# Mutating a nanobody against a DUF4442 domain-containing protein

The target, a bacterial DUF4442 domain-containing protein: MKTTQTITLSDAQKKFLSQLANPSRFKLFLLSQVPMAFLAGVGLKELNGEQARISVPYRWLNKNPFRSMYFAVMSMAAEISTGTLALLAAHGHRPKVAGIVTGMEASFTKKATKLTTFVCQDGELLREAVEKCMQTQEPVKVRAKTIGTMKDGTEVATFYFEWSFKQKEKR

The starting nanobody, numbered sequentially: QVQLVESGGGLVQPRGSLRLSCAASGFTIYDARMSWYRQAPGKEREMVSTIYVQIDRENYSDSVKGRFTISRDNAKNTVYLHMNSLKPEDTAVYYCNARFGGRDPWGQGTQVTVSS

The predicted pose of the binder on its target:
């Protein structure tokens, strides 16, 4: 038995996903579109229609004065884990759909002292938000959750990013 | 800690109505996709209705569309299934399900029996 009521990816979205889910192409995307993330060493571990796994290394460029990762660098990787899924959700619609972050909240529970991976599992929620935006022709806000974990399983931070989706006018 | 508790099942006559409740604890339904599923004897579990609470987006299976309505009360952290125009084929155990943050908990189910 299957549930058939959820939004699946369109052919355009599947193509976009296959192109973006390549680690080398993802690095090029960051260099051109989010150069600060490229410099910080942000990388793609996994991207599919349901989740994004985005890593950020602990290194001199990314440290704070307390021998741990700077929270702003963590925030950037966390946002990208939700933003990659938001871009996928908004891709390929006519009229075009734009997404923008309109808010964030974070909590930090332990020091991040090693490679940290942010995982967002809200791909379906983001696609449903875009579909509602298109159906109603009104902006839709939705918050996506992402959790940062070091390789040993230690959770170091939880972020929520509020995404607002809006159809662009045809002009 | 994370828990879903269904209630409101029972025996009802054809064309009758019934309201199921699913009280959630250990998480906020605002962050979740909340769903009702049902399983009749000898059949596979099937989706009945789903709501993404944050964006108030509802979906229904074809077999119940127009007769059943999903709703929520965020203050009580509870979702409801309003069942109208009940038929004997609606007889099943009804389960509440949530999906949030990679978790997918289920309730124990509540029996709905529509007499002939």
């Amino acid at each position: 038995m299957k549930t058939t009521q959820t939004i699946t990816l369109s052919d355009a979205q599947k193509k976009f996903l296959s192109q973006l889910a390549n680690p080398s192409r993802f690095k090029l995307f960051l260099l051109s579109q989010v150069p600060m993330a490229f410099l910080a060493g942000v990388g793609l571990k996994e991207l599919n229609g349901e989740q994004a796994r985005i890593s950020v290394p602990y290194r001199w460029l990314n440290k704070n004065p307390f021998r741990s990762m700077y929270f702003a660098v963590m925030s950037m990787a966390a946002e990208i884990s939700t933003g990659t899924l938001a871009l996928l959700a908004a891709h390929g619609h006519r009229p075009k759909v734009a997404g923008i972050v309109t808010g964030m909240e974070a909590s930090f529970t332990k020091k991040a002292t090693k490679l940290t991976t942010f995982v967002c599992q809200d791909g379906e929620l983001l696609r449903e938000a875009v579909e509602k935006c298109m159906q109603t022709q009104e902006p839709v806000k939705v918050r996506a959750k992402t959790i940062g974990t070091m390789k040993d399983g230690t959770e170091v931070a939880t972020f929520y990013f509020e995404w607002s989706f809006k159809q662009k006018e045809k002009r | 800690q994370v828990q879903l508790v269904e209630s409101g099942g029972g025996l009802v006559q054809p064309r009758g109505s019934l309201r199921l409740s699913c009280a959630a604890s250990g998480f906020t339904i605002y962050d979740a996709r909340m769903s009702w599923y049902r399983q009749a004897p000898g059949k596979e579990r099937e989706m009945v209705s789903t709501i993404y609470v944050q964006i108030d987006r509802e979906n229904y299976s074809d077999s119940v569309k127009g007769r059943f309505t999903i709703s929520r009360d965020n203050a009580k952290n509870t979702v409801y299934l309003h069942m109208n125009s009940l038929k004997p084929e609606d007889t099943a155990v009804y389960y509440c399900n949530a999906r949030f943050g990679g978790r997918d908990p289920w309730g124990q189910g509540t029996q709905v029996t529509v007499s002939s």

All structures and binding effects described here are predictions, and none has been measured.

## Asp56 to Ser, Arg57 to Lys, Arg99 to Asp, Gly101 to Ile

The starting nanobody is our template. Its CDR2 Arg57 engages target Glu128, Glu131 and Gln135, while Asp56 grazes target Lys132. In CDR3, Arg99 pairs with target Glu50 and Gly101 brushes Gln121. Will the target be bound less tightly?

Result: Yes, far less tightly, by prediction. No reliable pose emerges. Reversing the charge facing Glu50 may contribute, but the mutations cannot be separated.

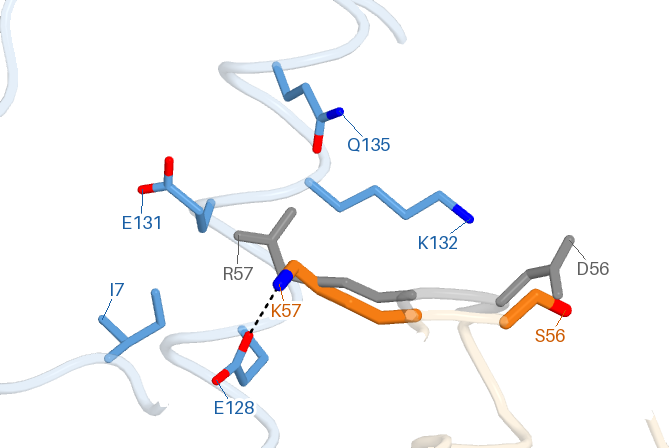
Arg57 to Lys and Asp56 to Ser near target Glu128, Lys132 and Gln135, with old side chains gray, new ones orange and target residues blue. Each close-up shows one of several predicted models, with close polar atoms joined by dashes; the text goes by what most predictions agree on, which may be fewer bonds.

## Asp31 to Asn, Asn59 to Asp

Binder Asp31, in CDR1, forms a salt bridge with target Arg143, and CDR2 Asn59 rests against target Gln5. What is the direction of any change in binding?

Result: Steeply downward in the prediction, leaving the placement uncertain. Both mutations alter charge, and either could be responsible.

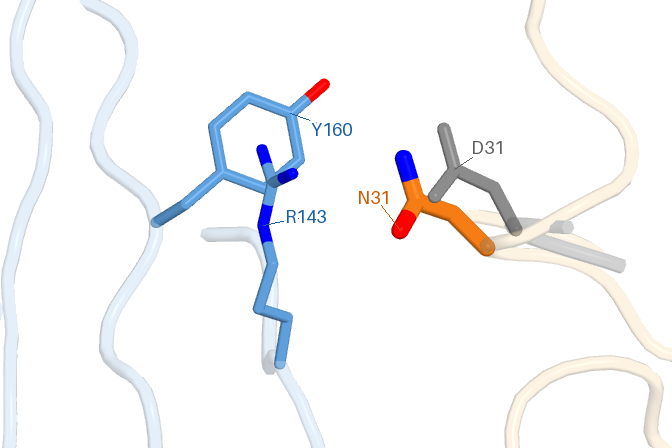
Asp31 to Asn, with target Arg143 and Tyr160.

## Tyr52 to Phe, Ile55 to Leu

In CDR2, Tyr52 lies on a target helix and hydrogen-bonds to its Glu124. Ile55 sits among target Glu128, Ala129, Val140 and Val142. Which way does this pair push binding?

Result: Upward, as modelled, so this becomes the template. Phe52 loses the hydrogen bond but still covers the helix, and Leu55 trades Val140 for target Leu125. A better nonpolar fit may explain the gain.

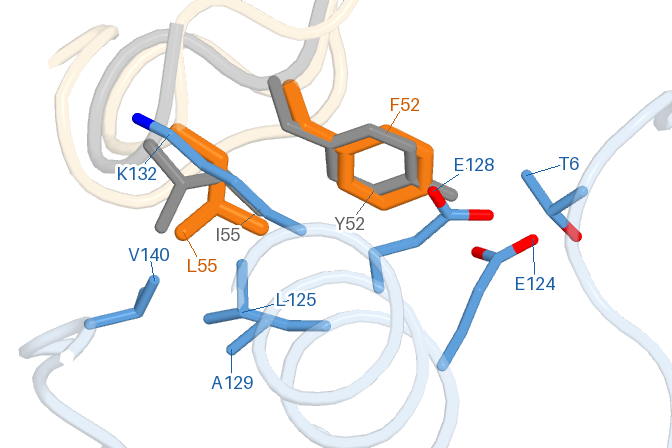
Tyr52 to Phe and Ile55 to Leu, with target Glu124, Leu125 and Glu128.

## Leu55 to Ile, Arg57 to Leu

Binder Leu55 touches target Leu125, Ala129 and Val142. Arg57 stretches along the helix, forming a salt bridge to Glu128 and a hydrogen bond to Gln135. Would you keep this mutant or drop it?

Result: Drop it; predicted binding suffers greatly. Ile55 loses Leu125, and Leu57 reaches only Glu128, probably covering too little of the helix.

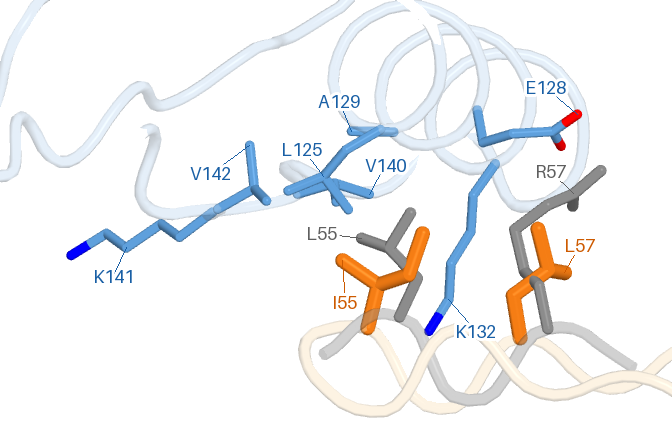
Leu55 to Ile and Arg57 to Leu, with target Leu125, Glu128 and Lys132.

## Arg33 to Asp, Arg57 to His

The binder's CDR1 Arg33 pairs with target Glu124, and Arg57 with Glu128. Will this mutant hold the target less tightly?

Result: Yes, much less tightly in the model, which finds no convincing pose. Removing positive charge opposite these glutamates while adding an acid plausibly disfavors docking.

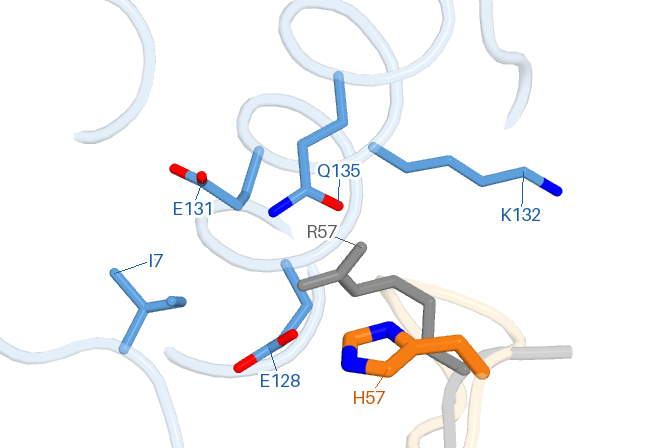
Arg57 to His, laid onto the template's pose, with target Glu128, Glu131 and Gln135.

## Phe52 to Arg, Arg57 to Tyr

Binder Phe52 covers target Glu124, Leu125 and Glu128, while Arg57 spans Glu128 to Gln135. In which direction, if any, does binding change?

Result: Predicted binding stays about level, and the template stands. The pose shifts: Arg52 pairs with Glu124 and Glu128, Tyr57 meets Glu131 and Lys132, and binder Asp31 loses target Arg143. Gains and losses may cancel.

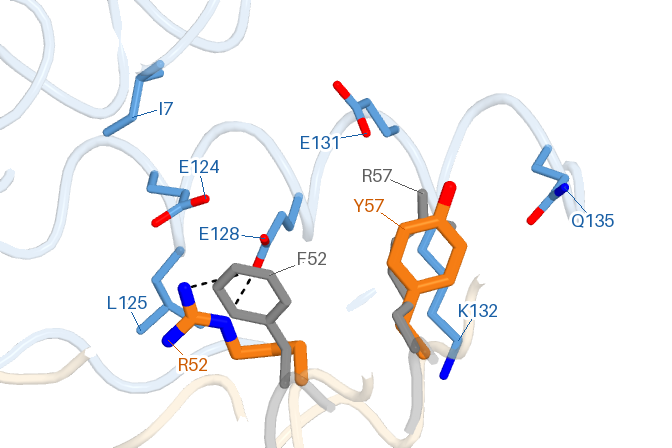
Phe52 to Arg and Arg57 to Tyr, with target Glu124, Glu128 and Lys132.

## Phe52 to Arg, Arg57 to Phe

Again, binder Phe52 starts beside target Leu125, and Arg57 is paired with Glu128. Where do these mutations push binding?

Result: Upward, by prediction, and both are carried forward. Arg52 takes over the Glu128 salt bridge, and Phe57 lies along Glu131, Lys132 and Gln135. Only a hydroxyl separates this mutant from the previous one, so Phe suits position 57 better than Tyr here, perhaps because the hydroxyl is awkward to accommodate.

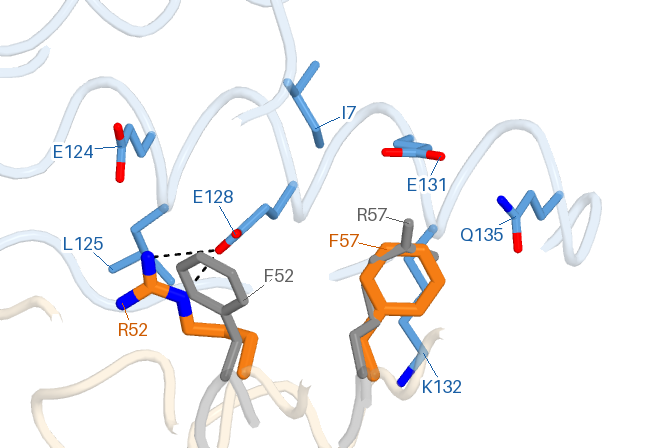
Phe52 to Arg and Arg57 to Phe, with target Glu128, Glu131 and Lys132.

## Arg33 to Ser, Leu55 to Ile, Glu58 to Ile, Asn97 to Val

Binder Arg33 binds target Glu124, Glu128 and the Gln5 backbone, and Leu55 touches Leu125 and Val142. CDR2 Glu58 has no lasting partner, while CDR3 Asn97 skims target Thr4. Keep this mutant or drop it?

Result: Keep it; computed binding improves, giving a new template. Ser33 and Ile58 make no stable contact, Ile55 loses Leu125, and Val97 meets target Thr3. Binder Arg52 gains Glu124, Phe57 reaches Ile7, and Arg99 bonds to the Thr4 backbone. A better grip on the target's N-terminal tail may help, though no single mutation earns the credit.

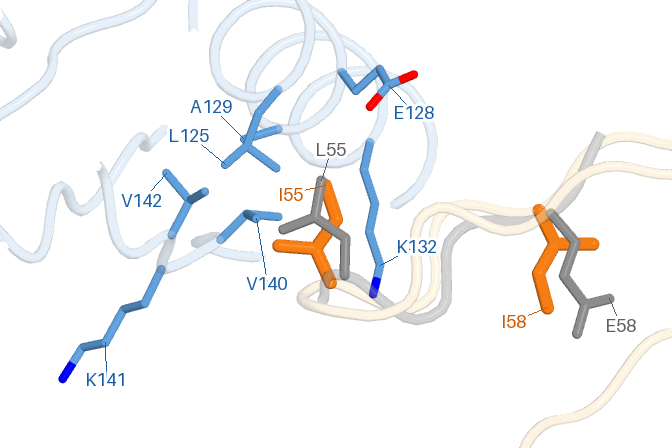
Leu55 to Ile and Glu58 to Ile, with target Leu125, Ala129 and Val142.

## Ala32 to Ser, Arg99 to Asn

CDR1 Ala32 has no steady partner. Binder Arg99 links target Thr3 and Thr4 in the tail with Glu124 on the helix. Will the target be bound less tightly?

Result: Yes, predicted binding weakens, and we retain the template. Ser32 adds no lasting contact, and Asn99 holds only Thr3, probably lacking the length and charge to bridge tail and helix.

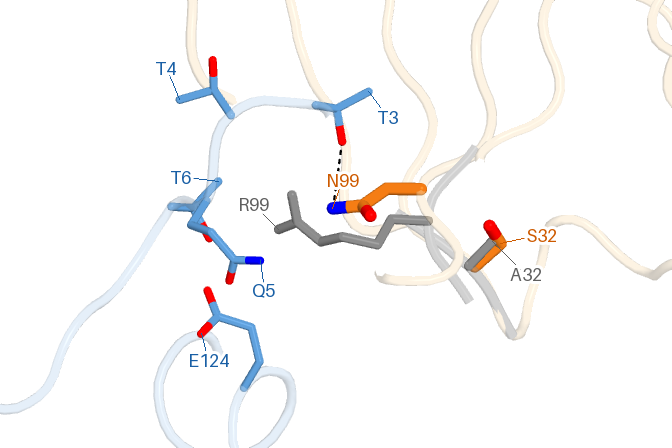
Arg99 to Asn and Ala32 to Ser, with target Thr3, Thr4 and Glu124.

## Phe57 to Gly, Asp104 to Leu

Binder Phe57 contacts target Ile7, Glu128, Glu131 and Lys132. CDR3 Asp104 touches target Lys2 and hydrogen-bonds to Thr3's side chain and backbone. What direction does binding take?

Result: Sharply downward, as computed. The pose moves, Gly57 loses the ring's contacts, and Leu104, whose side chain cannot hydrogen-bond, only grazes Thr3. Both losses probably matter.

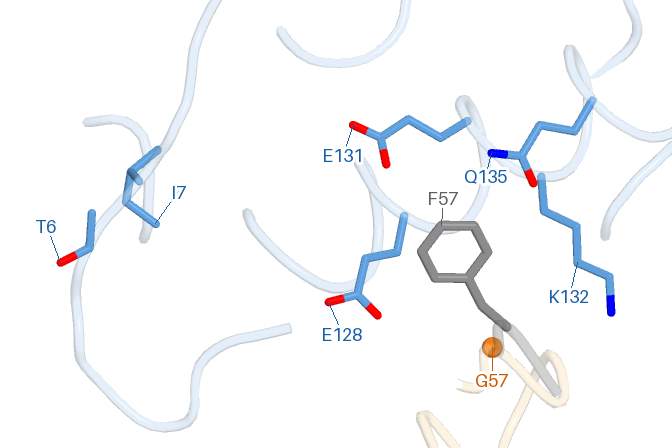
Phe57 to Gly, with target Ile7, Glu131 and Lys132.

## Arg52 to Tyr, Asp104 to Asn

Binder Arg52 pairs with target Glu124 and Glu128, while Asp104 holds Thr3. Which way does this pair push binding?

Result: Far downward in the prediction. Tyr52 offers Glu124 a hydrogen bond but no salt bridge, and Asn104 lets go of the tail. Charge may matter at both positions.

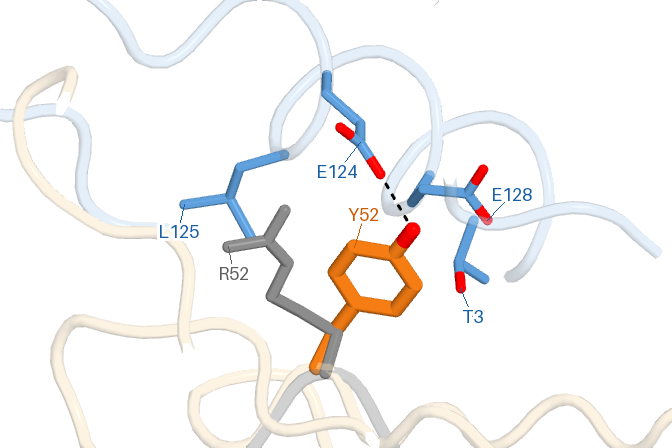
Arg52 to Tyr, with target Glu124, Leu125 and Glu128.

## Arg52 to Tyr, Phe57 to Tyr

Binder Arg52 faces the same target glutamates, and Phe57 lies between the helix and target Ile7. Would you keep this mutant?

Result: Drop it; modelled binding suffers badly. Tyr57 gains a hydrogen bond to Gln135 but leaves Ile7, and Tyr52 forms no salt bridges. Other tail contacts also disappear, so the new bond apparently cannot compensate.

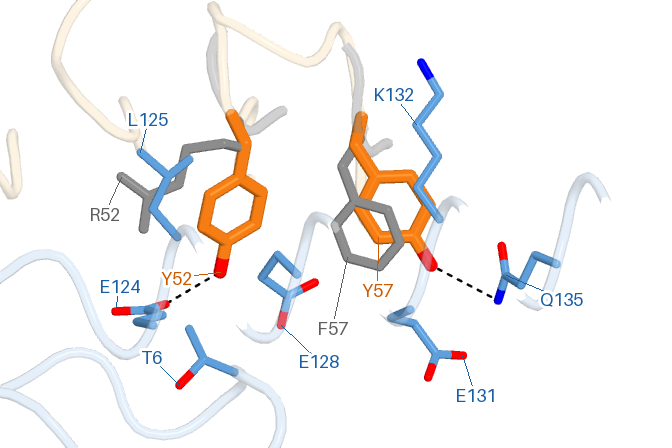
Arg52 to Tyr and Phe57 to Tyr, with target Glu124, Glu128 and Gln135.

## Phe57 to Leu, Asp104 to Glu

Both binder residues touch the target's tail, Phe57 at Ile7 and Asp104 at Lys2 and Thr3. Will binding be less tight?

Result: Yes, far less tight, by prediction. Leu57 keeps the helix but misses Ile7, and Glu104 moves to Thr4. The longer acid may disturb the tail's seating despite preserving the charge.

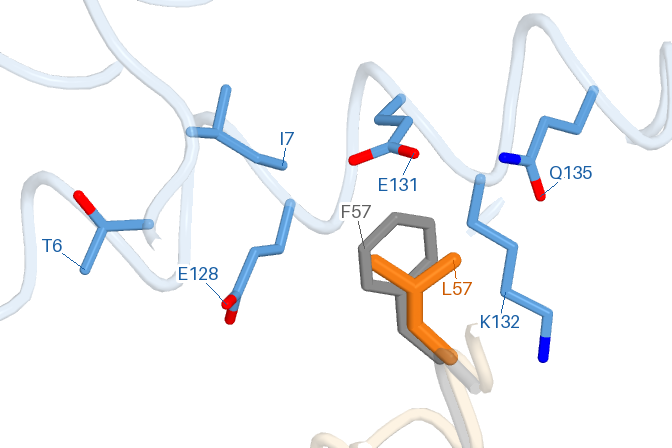
Phe57 to Leu, with target Ile7, Glu128 and Lys132.

## Tyr30 to Arg, Phe57 to Trp, Arg99 to Tyr, Asp104 to Glu

CDR1 Tyr30 lacks a steady partner. Binder Phe57 and Arg99 each join the target's helix and tail, and Asp104 holds Thr3. In which direction does binding change, if at all?

Result: Strongly downward, as modelled. Trp57 retains the ring's contacts and adds Gln135, and Glu104 still bonds to Thr3. However, Arg30 approaches the like-charged target Arg143, and Tyr99 merely leans on Thr3. Repulsion and lost polar bonds may outweigh the larger ring.

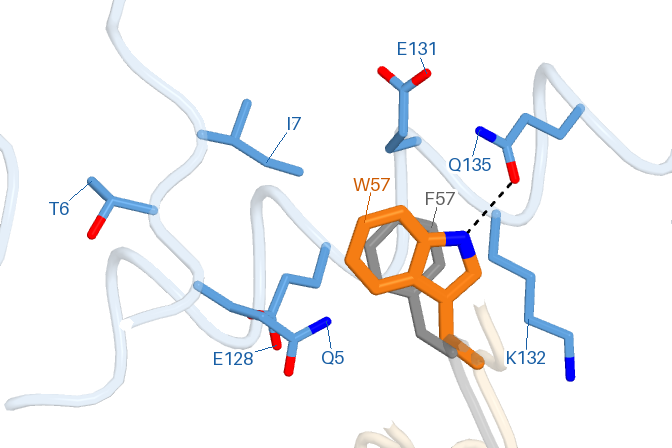
Phe57 to Trp, with target Ile7, Lys132 and Gln135.

## Tyr30 to Asp, Thr50 to Pro, Phe57 to Leu, Arg99 to Ser

Binder Tyr30 has no stable contact, and CDR2 Thr50 brushes target Thr6. Phe57 reaches target Ile7 and the helix, and Arg99 binds Thr3, Thr4 and Glu124. Where does this set push binding?

Result: Far downward in the prediction, with no dependable pose. Two bridging side chains shrink, and proline may distort the binder's backbone, but the cause is unresolved.

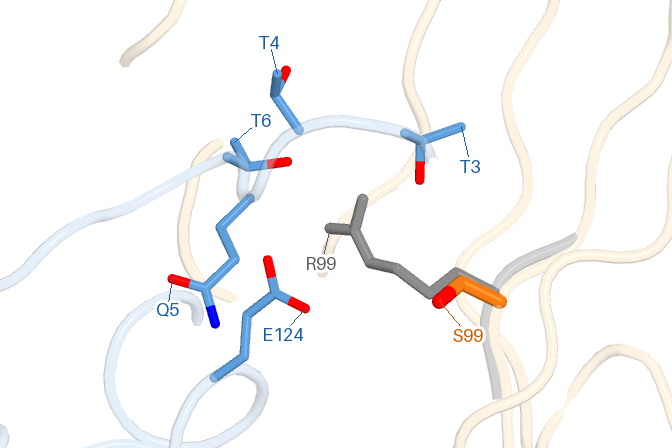
Arg99 to Ser, laid onto the template's pose, with target Thr3, Thr4 and Glu124.

## What this target wants

The best design carries Ser33, Arg52, Phe57, Ile58 and Val97, with Ile55 restored. It is predicted to bind far better than the start, with a confidently modelled interface.

Its sequence: QVQLVESGGGLVQPRGSLRLSCAASGFTIYDASMSWYRQAPGKEREMVSTIRVQIDFINYSDSVKGRFTISRDNAKNTVYLHMNSLKPEDTAVYYCVARFGGRDPWGQGTQVTVSS

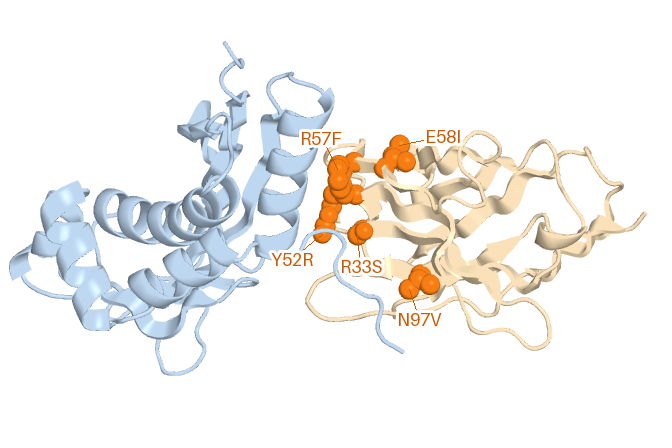
The final complex, with the target pale blue, the binder pale orange and side chains that differ from the start as orange spheres.

The predictions favor gripping the target's acidic helix and N-terminal tail together. On the helix side, they favor binder Arg52 facing Glu124 and Glu128, a branched nonpolar residue at 55 against Ala129 and Val142, and Phe57 reaching across to Ile7. Binder Gln54 bonds to the neighboring strand at Arg143.

Along the tail, they favor Arg99 bridging to Glu124, the short acid Asp104 bonding to Thr3, and nonpolar Val97 beside it. Framework Tyr37 also meets target Thr3, while Arg45 and Trp106 hold Met1.

In this design, the predictions argue against Tyr at 52, smaller side chains or Tyr at 57, replacing Arg99 or Asp104, and positive charge near target Arg143. These preferences are mostly inferred from mutations made together.